The starting design is a nanobody (VHH) with no reliably predicted way of sitting on its target, the bacterial FAD assembly factor SdhE. All structures and changes in binding described here come from computation, and none has been checked by experiment.

The target sequence is: MNTQINKTKWKCRRGLRELDLLFRKFSGDHLETLSKEDFDMFNSILDLEDQPLYDFIFKGTSLGNQTQEDFILQHIKKFLKQ

The starting nanobody is: QVQLQESGGGLVQAGGSLRLSCAASGTSTNIFLTGWYRQAPGKERELVAGIFGAIITLYADSVKSRFTISRDNAKNTVYLQMNSLKPEDTAVYYCAAIPAVDLDNTYWGQGTQVTVSS

Co-folded model of the target and the binder:
Amino acid sequence: MNTQINKTKWKCRRGLRELDLLFRKFSGDHLETLSKEDFDMFNSILDLEDQPLYDFIFKGTSLGNQTQEDFILQHIKKFLKQ
Amino acid sequence: QVQLQESGGGLVQAGGSLRLSCAASGTSTNIFLTGWYRQAPGKERELVAGIFGAIITLYADSVKSRFTISRDNAKNTVYLQMNSLKPEDTAVYYCAAIPAVDLDNTYWGQGTQVTVSS
């Protein structure tokens, strides 16, 4: 489990600064608390390329996967509730 | 760095509408997150609405369906459309932004007074 978490943290490092900052803030203290299903979903999102992710989050272009989109939106909204 | 200017506050009767504006200025910076907060006399500041990117919005339960947050990228301005206003909405409204280059710092506007008379 620690090896998988460390691998996931490494995947949060992105070439686009806005994504790097977003995933770093998201993955800080919370990564270890995710359920298995949410951890697997987060990892699938991290396997996407930077430009499609940026285009979805900042420009509204669809990723082509509603489940990934809903996951992203739900978790960013939790971030706003602070 | 980032400077925020609120406008659009004022006095309105219950049931009325106001539109608040938050114009961001400064050197070329991308804004990571923008929120509207309000503080009524004797109460803590509370989040009213937030917007992230193009499509991610959040509202406090007390204003849901009555308030709409939106963004005009060409003007670097975030709006709060407030409809069906109630006396309970009376507060100083603050715009806040977290720039992408500095996620640990929140920049605040000066505030604009909204007063809803019964």

Residues are numbered sequentially along each chain, without an antibody numbering scheme. Each candidate is made from the parent, the best design so far, and compared with it.

What happens when Phe52Val puts a small branched side chain in place of a CDR2 ring whose contacts are unknown? The ranking is about level, and the parent stays. The candidate's placement is just as uncertain.

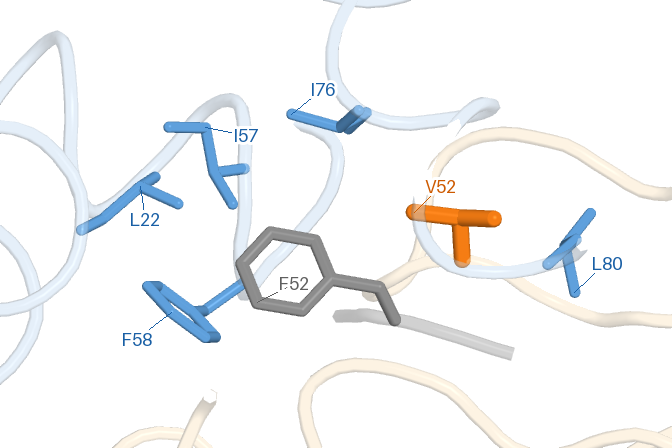
Phe52Val is shown with the old side chain in gray, the new one in orange, and target Leu22, Ile57, Phe58, Ile76 and Leu80 in blue. Throughout, dashed lines are the polar contacts of just the one model drawn; the text goes by what most predictions agree on, which may be fewer bonds.

What about a negative charge at the same position, Phe52Asp? This ranks worse, still without a dependable pose. Since valine is tolerated, the position may prefer a nonpolar side chain.

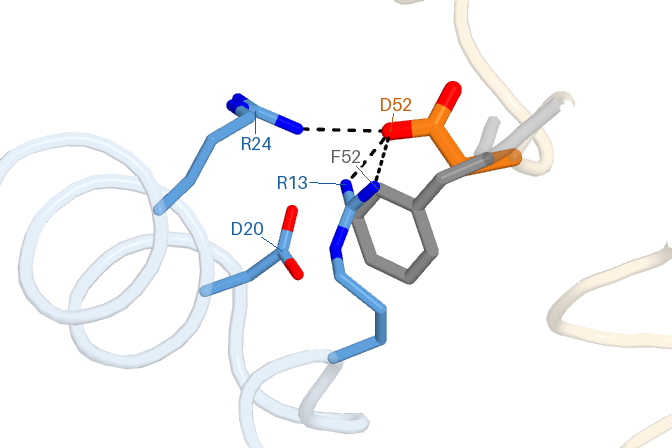
Phe52Asp appears with target Arg13, Asp20 and Arg24, the old binder overlaid on the new pose.

How does Leu33Thr in CDR1 fare alongside Ala54Tyr and Leu58Ile in CDR2? The result is a predicted loss. With no trustworthy contacts, the blame cannot be divided among the replacements.

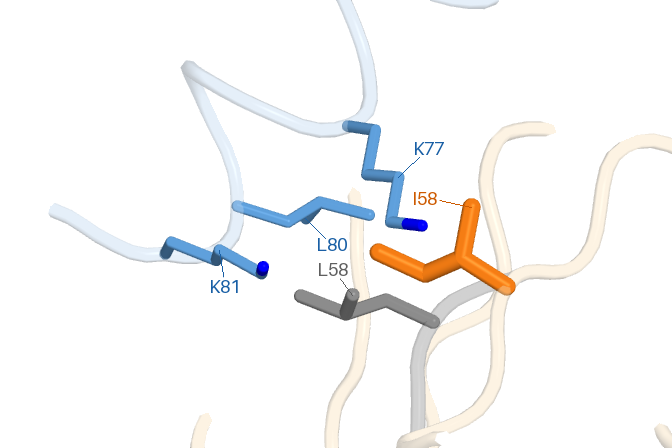
Leu58Ile is drawn with target Lys77, Leu80 and Lys81.

What comes of combining Phe32Asn in CDR1 with Ala54Leu and Leu58Ala? The modelled interaction gets weaker, and the pose remains unsettled. Removing nonpolar bulk at binder positions 32 and 58 could contribute, but neither change is isolated.

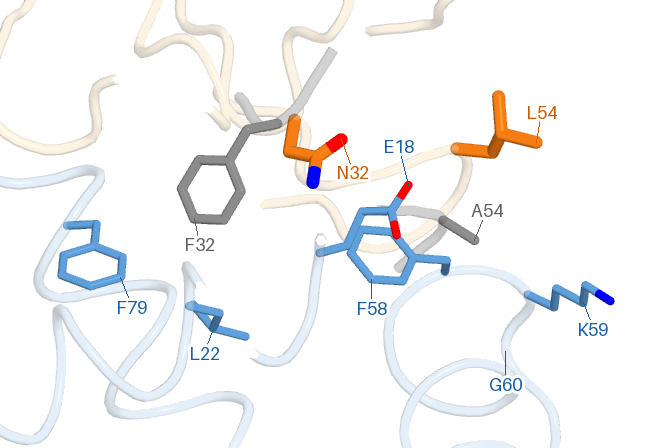
Phe32Asn and Ala54Leu appear with target Glu18, Leu22, Phe58, Lys59, Gly60 and Phe79.

Is there room for a side chain in place of a CDR2 glycine, as in Gly53Leu? The candidate ranks worse. No reliable contacts explain this, though the loop may need glycine's small size or flexibility.

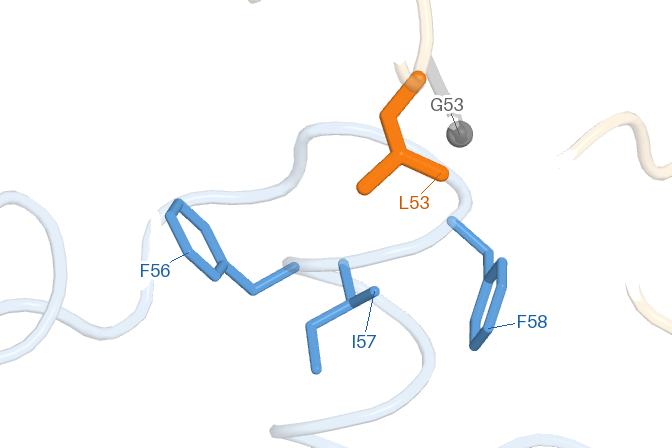
Gly53Leu is shown with target Phe56, Ile57 and Phe58.

What if Phe32Tyr and Leu33Ser add hydroxyl groups to CDR1 while Leu58Val shortens a CDR2 side chain? A predicted loss follows, with the placement again unresolved. These positions may collectively need their hydrophobic character.

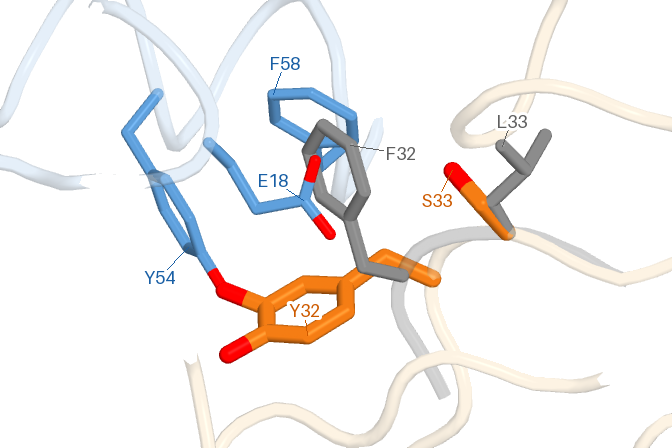
Phe32Tyr and Leu33Ser appear with target Glu18, Tyr54 and Phe58, the old binder overlaid on the new pose.

Do the nonpolar exchanges Phe52Ala and Ile55Met in CDR2, with Leu103Ile in CDR3, make a difference? The ranking hardly moves and no clear pose emerges, so the starting design remains the parent. The replacements could be neutral or could offset each other.

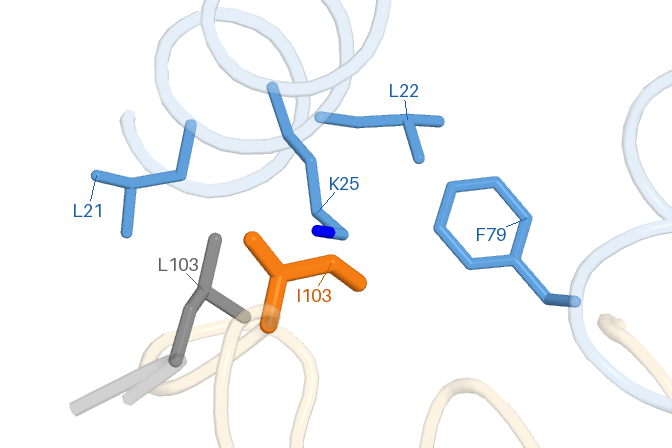
Leu103Ile is drawn with target Leu21, Leu22, Lys25 and Phe79.

What happens when Ala54Glu and Ile55Arg bring charges to CDR2 and Pro99Leu removes a rigid proline from CDR3? The modelled interaction gets stronger, and this candidate becomes the parent. It also has a defined pose. Binder Glu54 lies against target Lys59 and forms a hydrogen bond, backbone to backbone, with target Phe58. Binder Arg55 only grazes target Lys59 and Gly60, while Leu99 makes no lasting contact with the target. An acid beside a lysine is plausibly helpful, as is a change in CDR3 shape, but the credit belongs to the set.

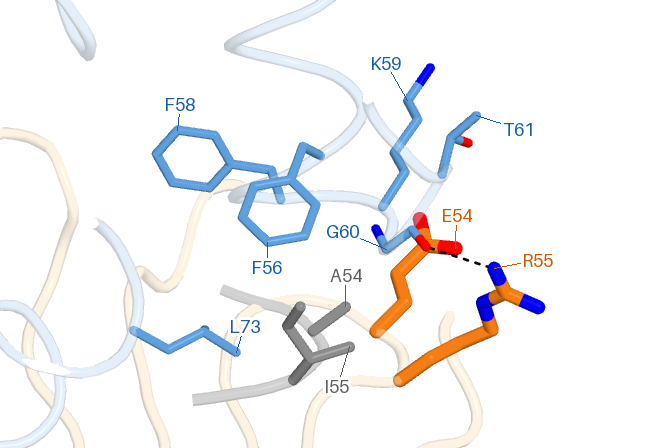
Ala54Glu and Ile55Arg appear with target Phe56, Phe58, Lys59, Gly60, Thr61 and Leu73.

Gly35 in CDR1 just brushes target Leu80, so what does Gly35Asn do? It ranks worse. The asparagine hydrogen-bonds to the backbone of Leu80, but the pose shifts. Although new contacts form with target Leu21, Leu22 and Gln82, binder Phe32 leaves target Phe58 and Ile76, and binder Asn30 loses its hydrogen bond to target Glu18. Making room for the side chain seems to cost more than the new contacts return.

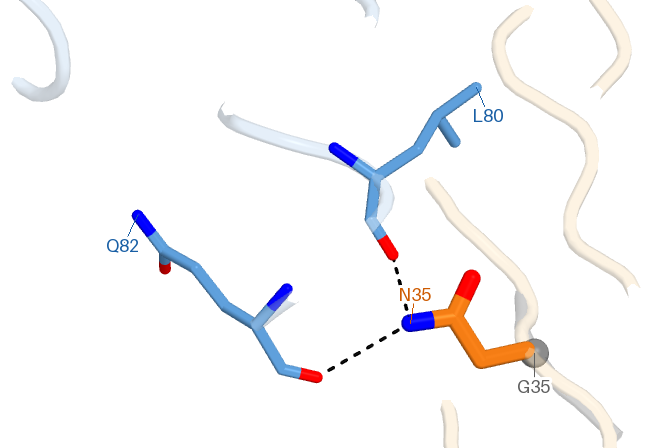
Gly35Asn appears with target Leu80 and Gln82, the old binder overlaid on the new pose.

Asp104 in CDR3 forms a salt bridge with target Lys25. How does the longer acid of Asp104Glu compare? The modelled interaction weakens. Glutamate keeps the bridge and rests against Lys25, but it also comes close to target Asp29, so repulsion between like charges is a likely cause.

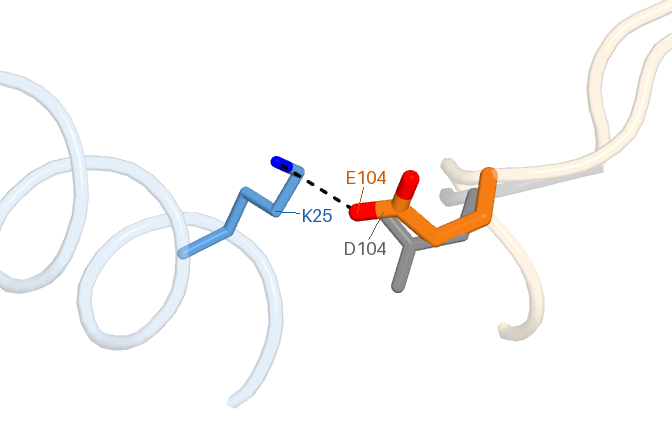
Asp104Glu is shown with target Lys25.

Binder Leu103 nestles against target Leu22, Lys25 and Phe79. What follows from enlarging it with Leu103Phe? This is a predicted loss. The ring keeps those partners and adds target Leu21. Elsewhere, binder Phe52 trades target Leu80 for Ile57, and binder Asn30 loses its hydrogen bond. The extra bulk may nudge the rest of the interface into a poorer fit.

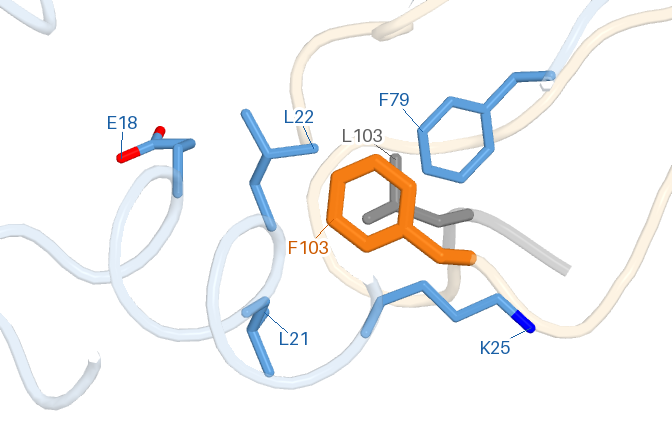
Leu103Phe is drawn with target Glu18, Leu21, Leu22, Lys25 and Phe79.

Binder Phe32 sits among target Leu22, Phe58, Ile76 and Phe79. Does Phe32Ile suit this hydrophobic patch? The candidate ranks worse and can no longer be placed reliably. A broad, flat ring probably spans the patch in a way that isoleucine cannot.

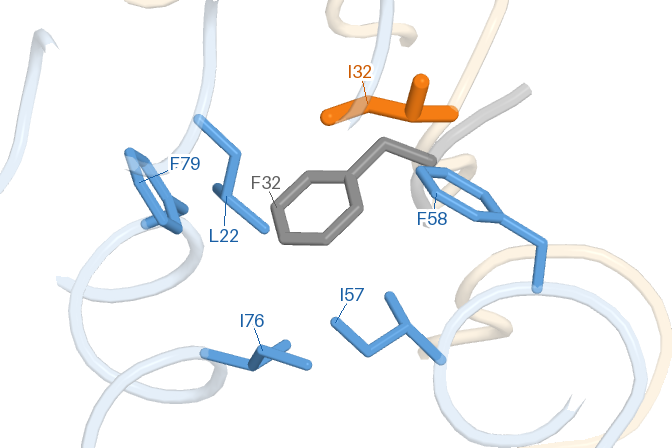
Phe32Ile appears with target Leu22, Ile57, Phe58, Ile76 and Phe79.

Asn30 in CDR1 hydrogen-bonds to target Glu18. What if Asn30Arg offers that acid a positive charge? The predicted loss is large, and the pose becomes uncertain. No contacts are available to explain it, though arginine may be too long for the space.

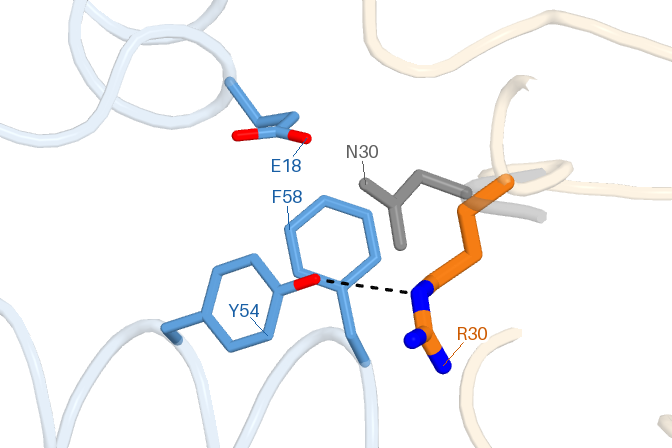
Asn30Arg is shown with target Glu18, Tyr54 and Phe58.

Binder Leu103 touches target Lys25 as well as Leu22 and Phe79, so how does the acid of Leu103Glu fare? It ranks far worse, with no dependable placement. Burying a charge against nonpolar side chains probably costs more than a nearby lysine can repay.

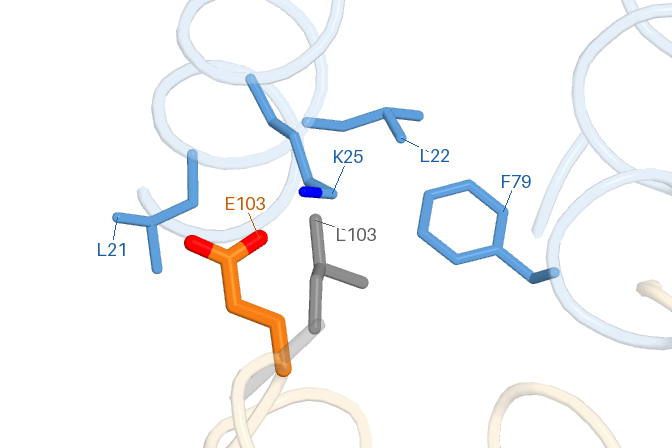
Leu103Glu appears with target Leu21, Leu22, Lys25 and Phe79, the candidate overlaid on the parent's pose.

Ala100 in CDR3 rests against target Glu18. What does the bulkier Ala100Ile bring? It brings a large predicted gain and is carried into the new parent. Isoleucine keeps the Glu18 contact and reaches target Leu21, probably covering hydrophobic surface beyond alanine's reach. Binder Arg55 also settles against target Gly60 and hydrogen-bonds to the backbone of target Lys59. Binder Val101 gives up its contact with Leu21, and binder Asn30 loses its bond to Glu18, which suggests that this bond is dispensable.

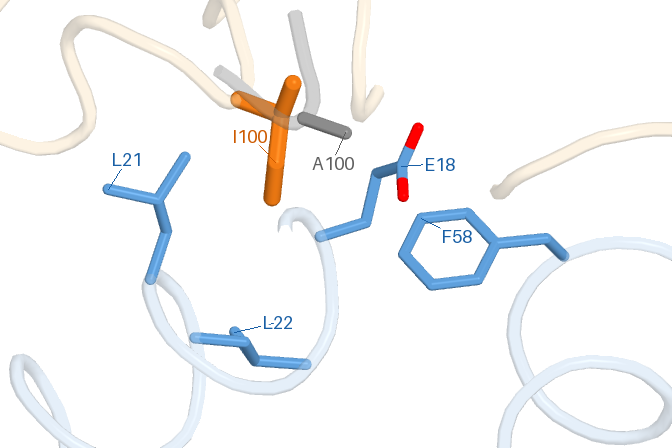
Ala100Ile is drawn with target Glu18, Leu21, Leu22 and Phe58.

Ile56 in CDR2 contacts target Phe56, Ile57, Gly60 and Leu73. What if Ile56Phe comes with Leu103Asn and Asp104Asn, which replace the leucine lying against target Leu22, Lys25 and Phe79 and the acid paired with Lys25? The modelled interaction gets far weaker. The new ring misses target Ile57, binder Asn103 only skims target Leu21, and binder Asn104 touches Lys25 without a salt bridge. Binder Phe32 also exchanges target Phe79 for Ile57. Lost packing and charge pairing in CDR3 are plausible causes, though the effects cannot be separated.

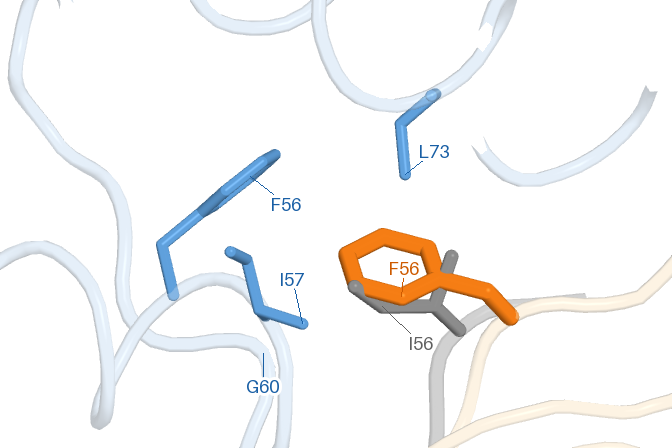
Binder replacement Ile56Phe appears with target Phe56, Ile57, Gly60 and Leu73.

In the parent, Phe52 leans on target Ile76. How does Phe52Leu compare? It ranks better and is kept. Leucine touches both target Ile57 and Ile76, although binder Arg55 loses its hydrogen bond to target Lys59 and its contact with Gly60. Leucine may fit between the isoleucines more comfortably than a rigid ring. Valine, which makes little difference in the starting design, may be too short, but the different parents limit that comparison.

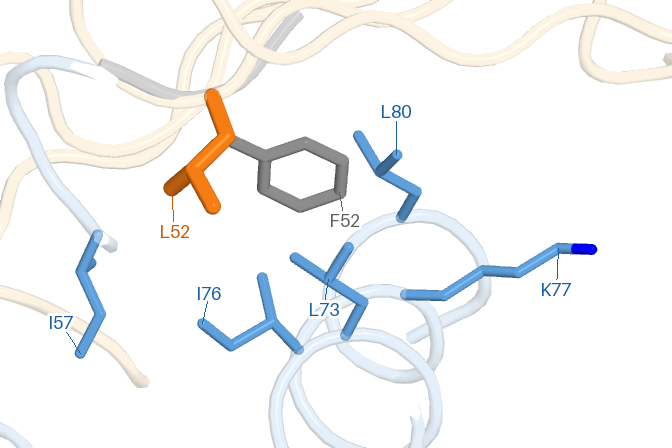
Phe52Leu is shown with target Ile57, Leu73, Ile76, Lys77 and Leu80.

This candidate is the best overall. It carries Phe52Leu, Ala54Glu, Ile55Arg, Pro99Leu and Ala100Ile, ranks far better than the start, and has a confidently predicted interface.

Its sequence is: QVQLQESGGGLVQAGGSLRLSCAASGTSTNIFLTGWYRQAPGKERELVAGILGERITLYADSVKSRFTISRDNAKNTVYLQMNSLKPEDTAVYYCAAILIVDLDNTYWGQGTQVTVSS

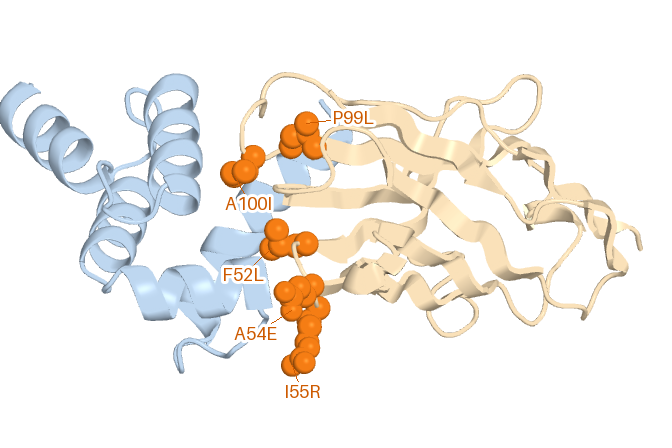
The whole final complex shows the target in pale blue and the binder in pale orange, with side chains that differ from the start as orange spheres.

Against SdhE, the predictions favor well-fitted nonpolar side chains covering a largely helical, hydrophobic face. Binder Phe32 spreads its ring across target Leu22, Phe58, Ile76 and Phe79, while binder Leu33, Leu47, Leu58 and Ile98 cover the target's stretch from Ile76 to Leu80. Medium-sized aliphatic side chains suit binder position 52 against target Ile57 and Ile76, position 100 against target Glu18 and Leu21, and position 103 against target Leu22 and Phe79. Binder Ile56 extends the cover to target Phe56 and Leu73.

Around this core, the favored design pairs acids with lysines: a short binder Asp104 with target Lys25, and binder Glu54 with target Lys59, which binder Arg55 also touches. Hydrogen bonds join binder Glu54 and framework Tyr37 to the target's backbone, and binder Leu103 and Thr106 to target Gln82.

The predictions argue against enlarging binder Gly35 or Gly53, removing the ring at position 32, or placing arginine at 30, aspartate at 52, a ring or an acid at 103, or a longer acid at 104. An added contact or an opposite charge appears to help only when the surrounding hydrophobic fit survives.